# Fitting a minibinder to a helix and a strand edge on a Corynebacterium methylase

A surface that mixes greasy side chains, charges and exposed backbone sets a binder a difficult chemical problem. It has to cover nonpolar groups while replacing the hydrogen bonds to water that it takes from the polar ones. The target here, a DNA methylase adenine-specific domain-containing protein from Corynebacterium, offered such a surface to an 88-residue minibinder.

Target sequence, possibly a single domain of the protein: MSFDTLQQEQARLARLYQETADKMRGQRDGVVVTPVEIVDFQIRAIKNQLATMGKTLADPDVRIIDPFGGTGIYTARLLQTSGLTPLQTTELYHFRLLVLELDETAALMAEVNLRTVHRQLTGVNPVKRVVHRVDTFTLTDEDIDRLFQEGWE

Starting binder: SRLERRLREAAEAYAASSDDDRSPTFDLSGAASASLSVSSSGEPDVVFAGRAVDENTQKFEDDVAEILAEADDDELDDLAETVNVTVN

The predicted pose of the binder on its target:
Amino acid sequence: MSFDTLQQEQARLARLYQETADKMRGQRDGVVVTPVEIVDFQIRAIKNQLATMGKTLADPDVRIIDPFGGTGIYTARLLQTSGLTPLQTTELYHFRLLVLELDETAALMAEVNLRTVHRQLTGVNPVKRVVHRVDTFTLTDEDIDRLFQEGWE
Amino acid sequence: SRLERRLREAAEAYAASSDDDRSPTFDLSGAASASLSVSSSGEPDVVFAGRAVDENTQKFEDDVAEILAEADDDELDDLAETVNVTVN
Repeated sequence: MSFDTLQQEQARLARLYQETADKMRGQRDGVVVTPVEIVDFQIRAIKNQLATMGKTLADPDVRIIDPFGGTGIYTARLLQTSGLTPLQTTELYHFRLLVLELDETAALMAEVNLRTVHRQLTGVNPVKRVVHRVDTFTLTDEDIDRLFQEGWE
Repeated sequence: SRLERRLREAAEAYAASSDDDRSPTFDLSGAASASLSVSSSGEPDVVFAGRAVDENTQKFEDDVAEILAEADDDELDDLAETVNVTVN
């Protein structure tokens, strides 16, 4: 499955989420889909800035935090385009990835999306939940550190 | 740079056409909604900043995507140097 096909699937899931939420609330809002070019640029910028520090996404002291995760499209795309080996991908996923999303439906979709990507990239299912239903604005640095340790199955 | 000017023009056009005083999440100073947060011990965290979440910003995001799609690697790398670093 190509990266373009995976991107189209992630965009389709985001549109489905929005349509489902609208039906539950009795409203008809437009679908909000972040274009892949913006996501890819953000990932490019992050990689370039890490490189100025002599680091890559493979470095064990680099953590990935998405405090408003939605359906997980940014972090899913980051994993897909990271250039990491399967071993590096699973290490990042289990130890250095945190996604925060308060909405129950979005959080469930994000977890499914990210677990699917991990399986596609590594051949195995992860053994940790990486999406947490929390209000980002209530968290301290200590809370973030604790959340990185939670979710093991 | 040429890319920065085009992005600024797109943001200004959006702001002029909107009665909402909330800005899009695509900050011209950072050019992207992502940031690098560095702890007091020097450990970097990659933080995806807030994102545009309603249909009112969809046209702006589509315009930005088109501008980025037309840029070459050198232009993208120059713009990427403006990614903000946040110290926790």

Every structure and every effect on binding below came from computation, with no experimental measurement behind it.

In the starting model, the binder's second strand paired with the target's strand at R63 and I65. The binder's second and third helices lay against a target helix bearing E37, I38, F41, R44 and A45. Each mutant was built on the working design, meaning the best design up to that point, and compared with it.

## E55K

The E55K mutant was predicted to bind as well as the working design. Position 55, in the binder's second helix, had no persistent contact with the target as either glutamate or lysine, which probably explains why reversing its charge mattered so little. New contacts elsewhere, from binder L28 to target F41 and binder Q58 to target V32, brought no net benefit. The substitution was not kept.

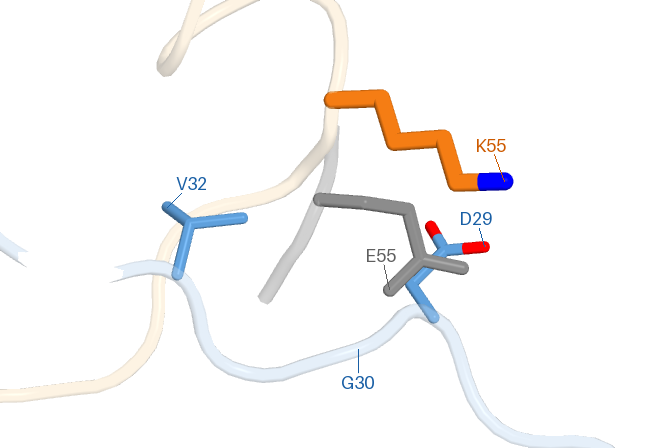
E55K near target D29, G30 and V32, with the old side chain in gray, the new one in orange and target residues in blue. These views use one predicted model apiece and draw its polar contacts as dashes; some don't hold up in repeat predictions, and the text doesn't count them.

## A31I, A32G, A65M and V83A

For A31I, A32G, A65M and V83A together, the computed call was much worse. Binder A31, in a loop, had made no lasting contact, but loop residues A32 and V83 had rested against the target, the first at Q42 and the second at A45 and Q49. Binder A65, in the second helix, had met target P35 and E37.

The mutant could not be placed reliably, so its new contacts were unknown. Trimming the loop side chains could have removed useful surface, and methionine could have crowded the helix, but these effects could not be separated. The set was dropped.

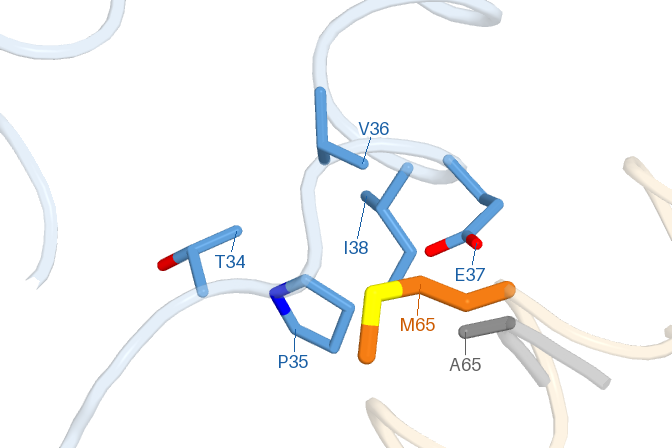
A65M beside target T34, P35, V36, E37 and I38, with the mutant laid onto the earlier design's pose.

## F48M and R51A

Predicted binding deteriorated with F48M and R51A. Binder F48, on the second strand, had set its ring among target I46, D66, Y74 and L78 while its backbone bonded to I65. In the following loop, binder R51 had formed a salt bridge with target D66, hydrogen-bonded to the F68 backbone and leaned on Y74.

No trustworthy pose emerged. Methionine lacks the ring's broad, rigid face and alanine cannot make arginine's polar bonds, so either substitution could have contributed. Neither was kept.

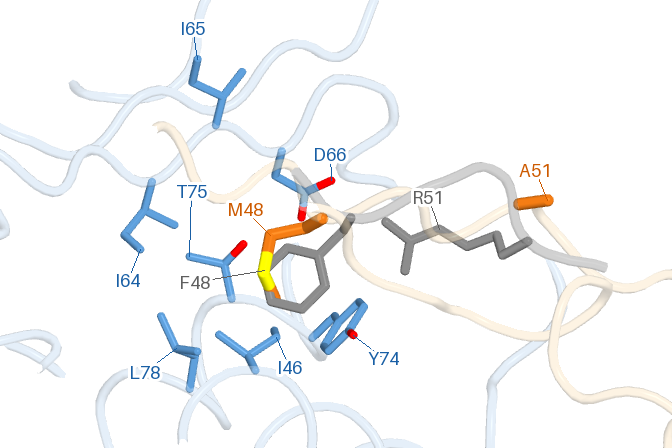
F48M and R51A with target I46, I64, I65, D66, Y74, T75 and L78.

## A34T

The A34T mutant was expected to bind about as tightly as the working design. Alanine, on the binder's first strand, had touched target I46, whereas threonine found no consistent partner. A backbone hydrogen bond between binder D73 and target R44 also disappeared. Apparently neither interaction was essential, but with nothing gained, alanine stayed.

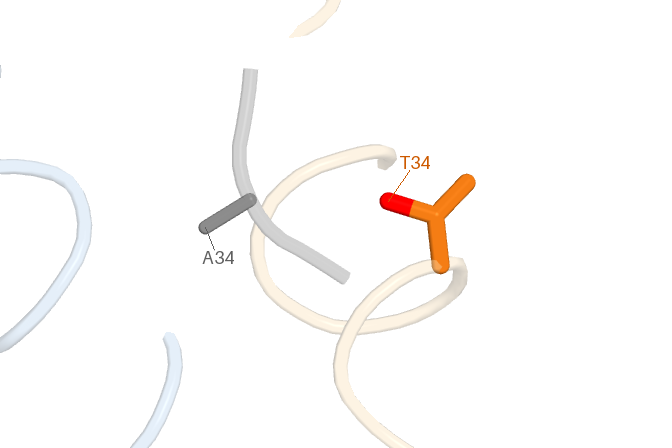
A34T with the old binder laid onto the new pose and no target residue close enough to be drawn.

## A65N

The modelled verdict on A65N was worse. Alanine's methyl group had sat against target P35 and E37, and the asparagine mutant had no dependable pose. This time position 65 had changed alone. Taken with the earlier methionine-containing mutant, the result suggested little room between the binder's helix and the target, although no clash could be confirmed. Alanine was retained.

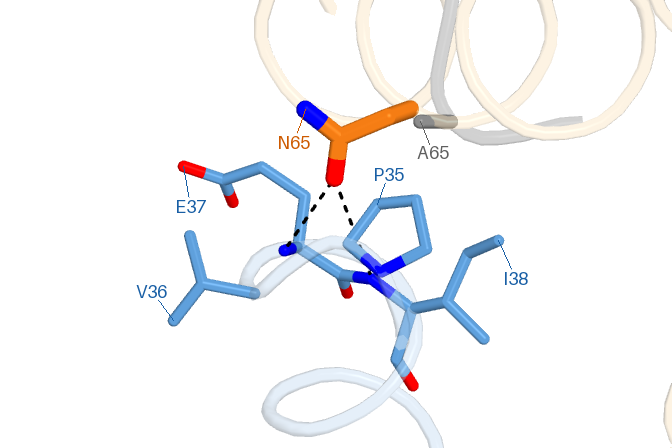
A65N next to target P35, V36, E37 and I38.

## G50P

Predicted binding improved with G50P. Glycine, in the loop after the binder's second strand, had only grazed target F68, while proline made a proper contact with it. Proline offers a nonpolar ring to an aromatic neighbour and also restricts the backbone, so both packing and a stiffer loop may have helped.

Elsewhere, binder F48, A80 and V85 gained contacts with target I43, R44 and A45, respectively. Hydrogen bonds from binder D73 to target R44 and from binder D77 to target N48 were lost. This mutant became the working design.

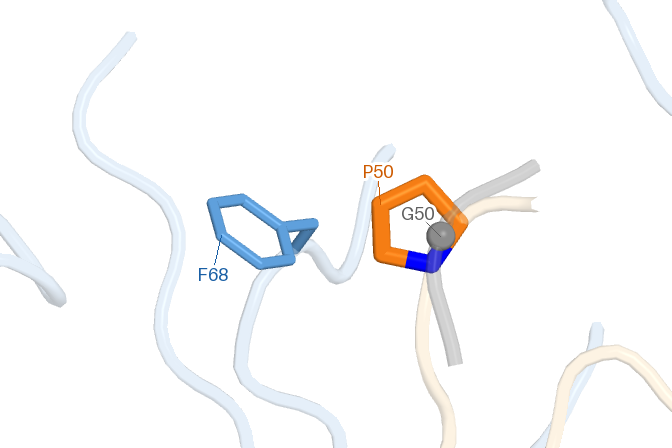
G50P beside target F68.

## E61T

The E61T mutant was predicted to bind less tightly than the working design. Both side chains, in the binder's second helix, touched target P35 and I38. Farther away, however, binder L36, F48 and L68 lost contacts with target L50, I43 and E37, respectively.

The local contacts did not explain the result. Threonine is short, branches next to the backbone and suits helices less well than glutamate, so it may have altered how the helix sat. Glutamate stayed.

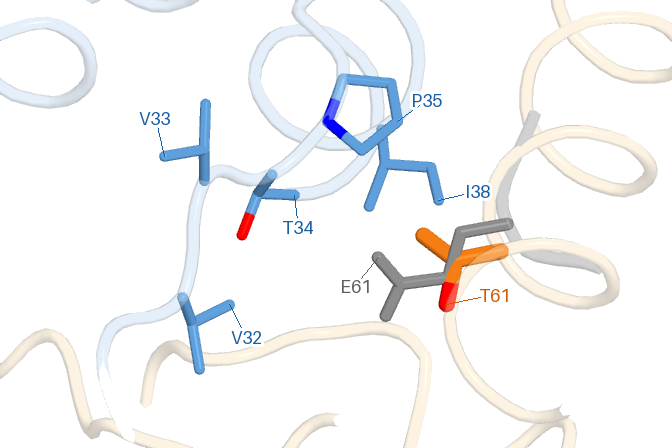
E61T with target V32, V33, T34, P35 and I38.

## V47I and L79V

For V47I with L79V, the computed call was worse. On the binder's second strand, valine 47 had touched target I65 and P67, but isoleucine kept only P67. In the third helix, position 79 still reached target F41 as valine. That ring gained binder L76 as a neighbour and lost binder V83.

The extra carbon at 47 may have fitted poorly, or valine may have unsettled the helix. The pair did not distinguish these possibilities, and it was discarded.

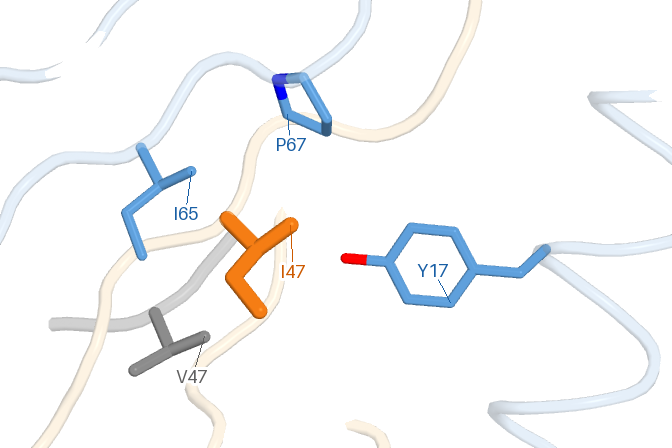
V47I near target Y17, I65 and P67.

## E43R and P44V

Modelled binding improved with E43R and P44V, both on the binder's second strand. Glutamate 43 had lain against target D61, another acid. Arginine instead formed a salt bridge with target D145 and lay along R63, despite their shared positive charge.

Proline 44 had touched target L50 and M53 and bonded through its backbone to R63. Valine traded those side-chain contacts for K55, kept the R63 bond and added a backbone bond to D61. Unlike proline, valine has an amide hydrogen to donate, so it could extend the strand pairing. Either change might have outweighed the loss of binder F48's contact with target I43. Both entered the working design.

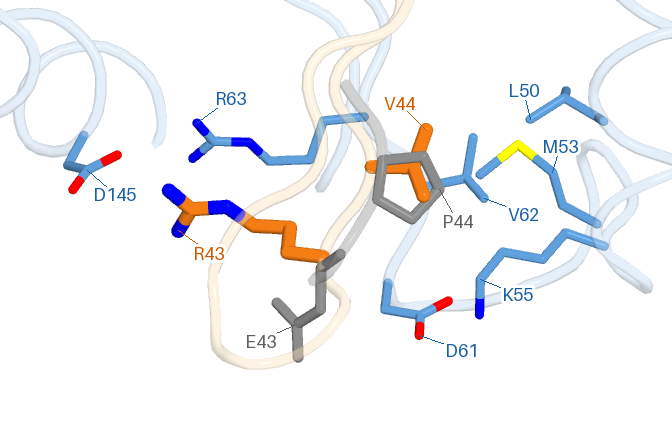
P44V and E43R with target L50, M53, K55, D61, V62, R63 and D145.

## V38L, D45G, V46I and V87L

The mutant carrying V38L, D45G, V46I and V87L was expected to bind far less tightly than the working design. On the binder's second strand, D45 had salt-bridged to target R63 and rested against I65, whereas glycine merely brushed R63. Isoleucine 46 preserved the backbone pairing but exchanged target L50 for V62, and neighbouring binder V47 lost target I65.

The leucines at binder positions 38, in the first strand, and 87, in the tail, made no stable contacts, giving up a faint touch on target M53 and a firmer one on Q49. Losing the aspartate was a plausible cause, especially as glycine also tends to destabilize strands, but it was not tested alone. All four substitutions were dropped.

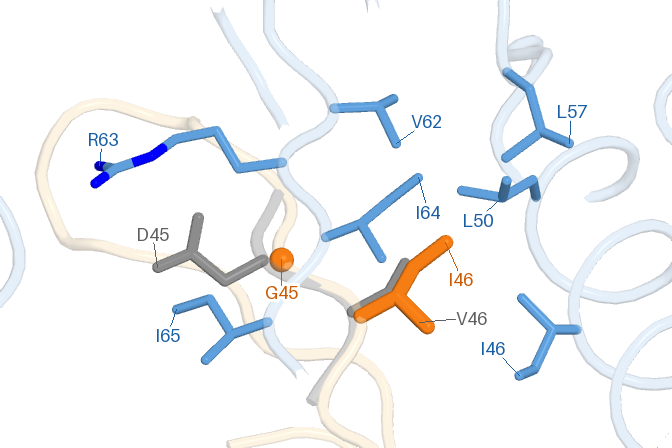
V46I and D45G with target I46, L50, L57, V62, R63, I64 and I65.

## L79A

For L79A, the predicted call was no real difference. Alanine in the binder's third helix still touched target F41, and binder L76 moved into contact with that ring, perhaps compensating. Leucine's bulk thus seemed dispensable, making lost size at 79 an unlikely explanation for the V47I and L79V result. The working design kept leucine.

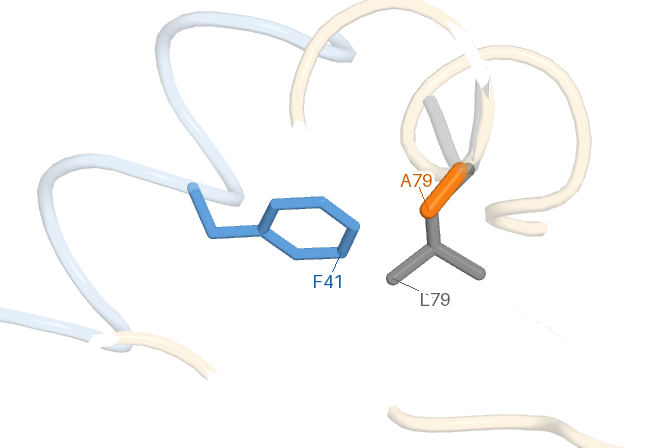
L79A beside target F41.

## V46I, Q58D, L76D and V85Y

Predicted binding fell sharply with V46I, Q58D, L76D and V85Y. Binder V46 had sat in the paired strand against target I46, L50 and I64. In the binder's helices, Q58 had skimmed target Q18, V33 and P35, while L76 had lain against R44. Binder V85, in the tail, had met target A45 and Q49.

The mutant's placement was too uncertain to show new contacts. Aspartate at 76 might look attractive beside an arginine, but it removes nonpolar surface and is a poor helix former. V46I had also appeared in an earlier large loss, again in company. No single cause could be assigned, and nothing was kept.

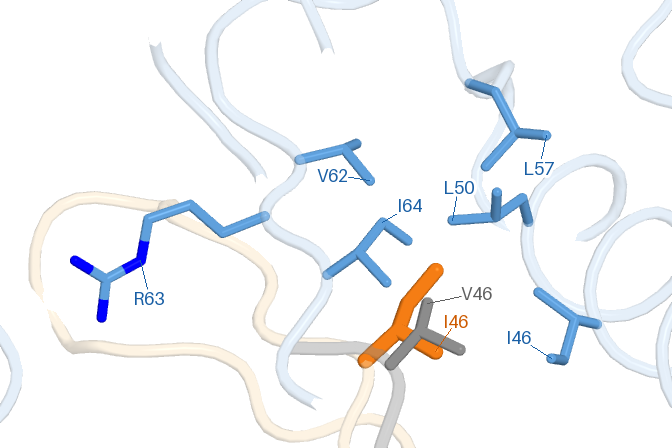
V46I among target I46, L50, L57, V62, R63 and I64.

## P50G and R51P

The P50G and R51P mutant was predicted to bind less tightly than the working design. Shifting proline one place along this binder loop left glycine 50 only glancing off target F68. R51 by then had just marginal contacts with target T34, I38, Q42 and Y74, and its replacement was similarly loose against V32 and T34. Binder L76 gained target F41, while binder V87 lost Q49.

Undoing G50P probably accounted for some of the decline, though proline at 51 may have added to it. The loop stayed as it was.

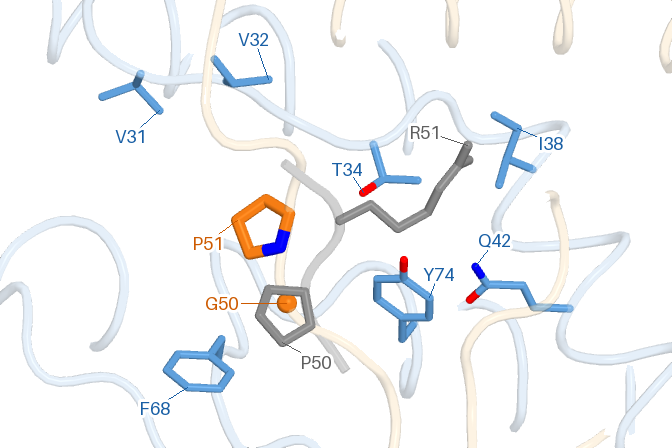
R51P and P50G with target V31, V32, T34, I38, Q42, F68 and Y74.

## A32P, S33Y, E81K and V85I

For A32P, S33Y, E81K and V85I, the computed call was better. The clearest change was in the binder loop at 33, where serine's hydrogen bond to target Q42 gave way to a tyrosine resting against both I38 and Q42. A broad ring could cover nonpolar surface beyond serine's reach.

Proline 32 gave up alanine's faint contacts with target Q42 and A45. Position 81, in the third helix, remained barely within reach of target N48, and isoleucine 85 kept valine's partners, A45 and Q49. Tyrosine offered the most visible explanation but was never isolated. All four were carried forward.

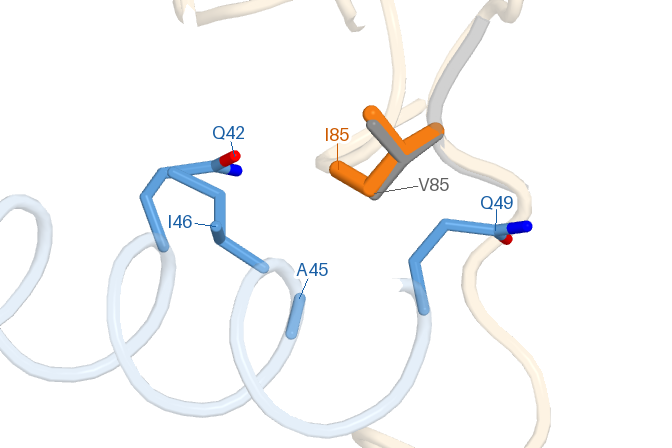
V85I with target Q42, A45, I46 and Q49.

## V64F and L68K

Modelled binding deteriorated greatly with V64F and L68K, both in the binder's second helix. Phenylalanine kept valine's contact with target I38 and added F41. Lysine kept leucine's contact with target E37 but lost I38. Binder A65 also came away from target P35, while binder A80 gained A45.

The larger ring may have pushed the helix out of position, or lysine may have covered the greasy patch poorly, despite having an acid nearby. The pair was discarded.

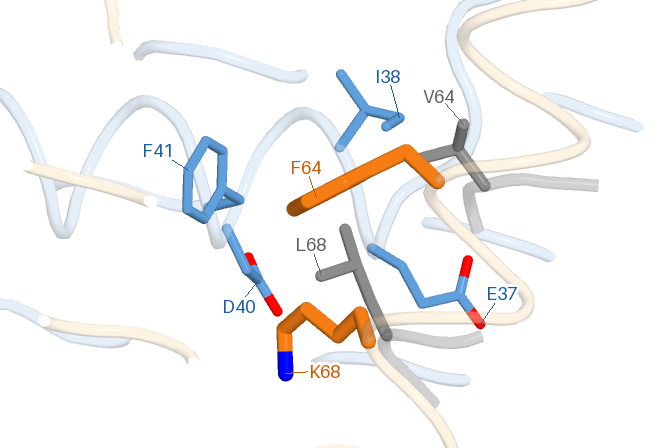
L68K and V64F against target E37, I38, D40 and F41.

## G42Q, V44M, R51N and L68K

The mutant with G42Q, V44M, R51N and L68K was expected to bind far more weakly than the working design. On the binder's second strand, G42 had lightly touched target K55 and D61, and V44 had paired with the D61 and R63 backbone. Binder R51 had hydrogen-bonded to target T34, and binder L68 had covered E37 and I38.

Without a credible pose, the fate of these contacts was unknown. L68K had now featured in two large predicted losses, which raised suspicion without establishing its role. None of the substitutions was adopted.

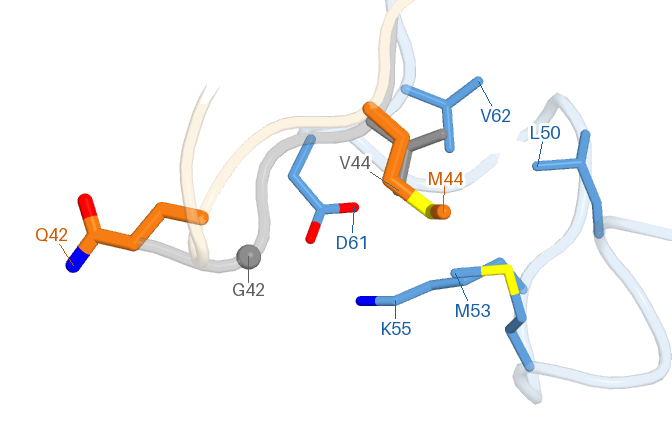
V44M and G42Q near target L50, M53, K55, D61 and V62.

## L79M and I85F

For L79M with I85F, the predicted call was essentially no difference. Methionine 79 kept the binder's contact with target F41. In the tail, phenylalanine 85 retained target A45 and Q49 and also reached I46. Binder V44 and A80 gained target M53 and A45, respectively, but binder V87 lost Q49.

Both positions appeared to tolerate other nonpolar shapes without rewarding the added contacts. The working design was unchanged.

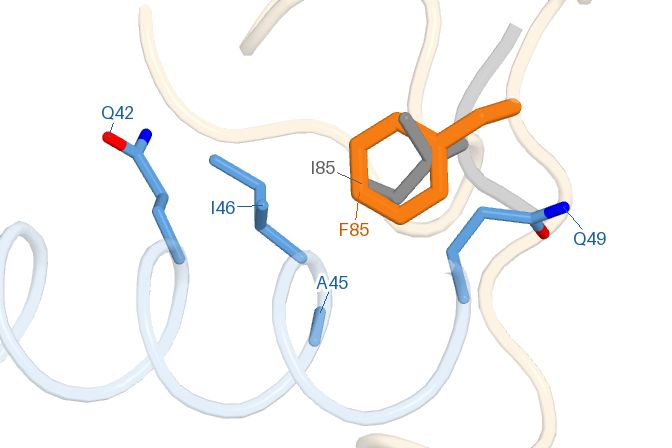
I85F with target Q42, A45, I46 and Q49.

## V44L, D45G, D54W and I85S

Predicted binding dropped steeply with V44L, D45G, D54W and I85S. Binder leucine 44 reached target M53 but lost the backbone bond to D61. Glycine 45 again forfeited the salt bridge to target R63 and the contact with I65. Along the same strand, binder R43, V46 and V47 lost target D145, L50 and I65, respectively.

Tryptophan 54, replacing a loop residue without steady contacts, scarcely reached target V32, and serine 85 let go of A45 and Q49. New hydrogen bonds from binder Q58 and D77 to target V33 and N48 did not compensate. Loosening of the strand was a reasonable inference, though no substitution could be singled out. The set was dropped.

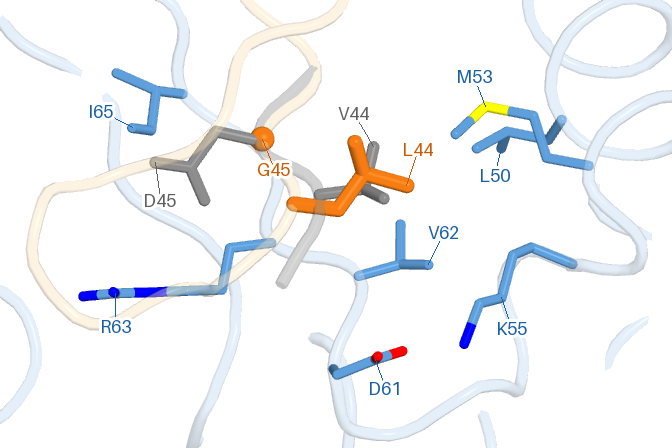
V44L and D45G with target L50, M53, K55, D61, V62, R63 and I65.

## The resulting design

The best design overall carried A32P, S33Y, E43R, P44V, G50P, E81K and V85I. It was predicted to bind far better than the starting binder, and its modelled interface was confident.

Final binder: SRLERRLREAAEAYAASSDDDRSPTFDLSGAPYASLSVSSSGRVDVVFAPRAVDENTQKFEDDVAEILAEADDDELDDLAKTVNITVN

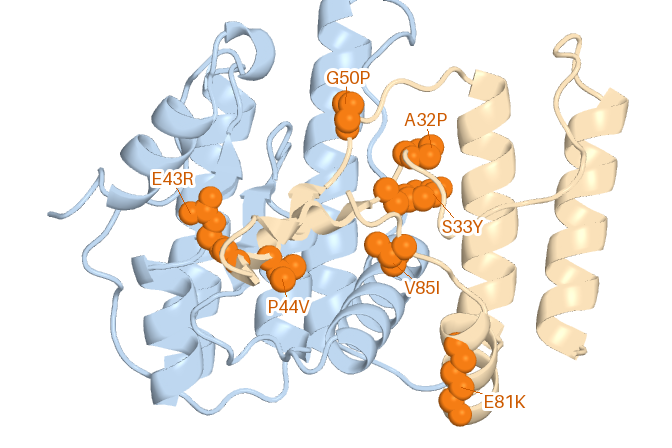
The final complex, with the target in pale blue, the binder in pale orange and side chains that differ from the start as orange spheres.

## What this target wants from a binder

The predictions favored a binder strand paired with the target backbone at D61, R63 and I65. Valines at binder 44, 46 and 47 suited it, along with an aromatic F48 against target I46 and Y74. Its preferred charges were R43 toward target D145 and D45 toward target R63. Just beyond it, proline at binder 50, against target F68, was the only improvement traced to a single substitution.

Along the target helix, the models favored nonpolar cover for I38 from binder Y33, V64 and L68, with a small A65 and a long E61 beside target P35. Binder D73 and D77 supplied acids for target R44. Binder 79, against target F41, accepted small or large nonpolar side chains, and 85, near target A45 and Q49, accepted valine, isoleucine or phenylalanine.

The predictions disfavored asparagine at binder 65 and threonine at 61 most directly. They also warned against glycine at 45, isoleucine at 46, lysine at 68 and replacing R51, although those substitutions were only seen in combinations. Extra bulk was no dependable route to tighter predicted binding, and the favored designs kept both the strand pairing and the close fit against the helix.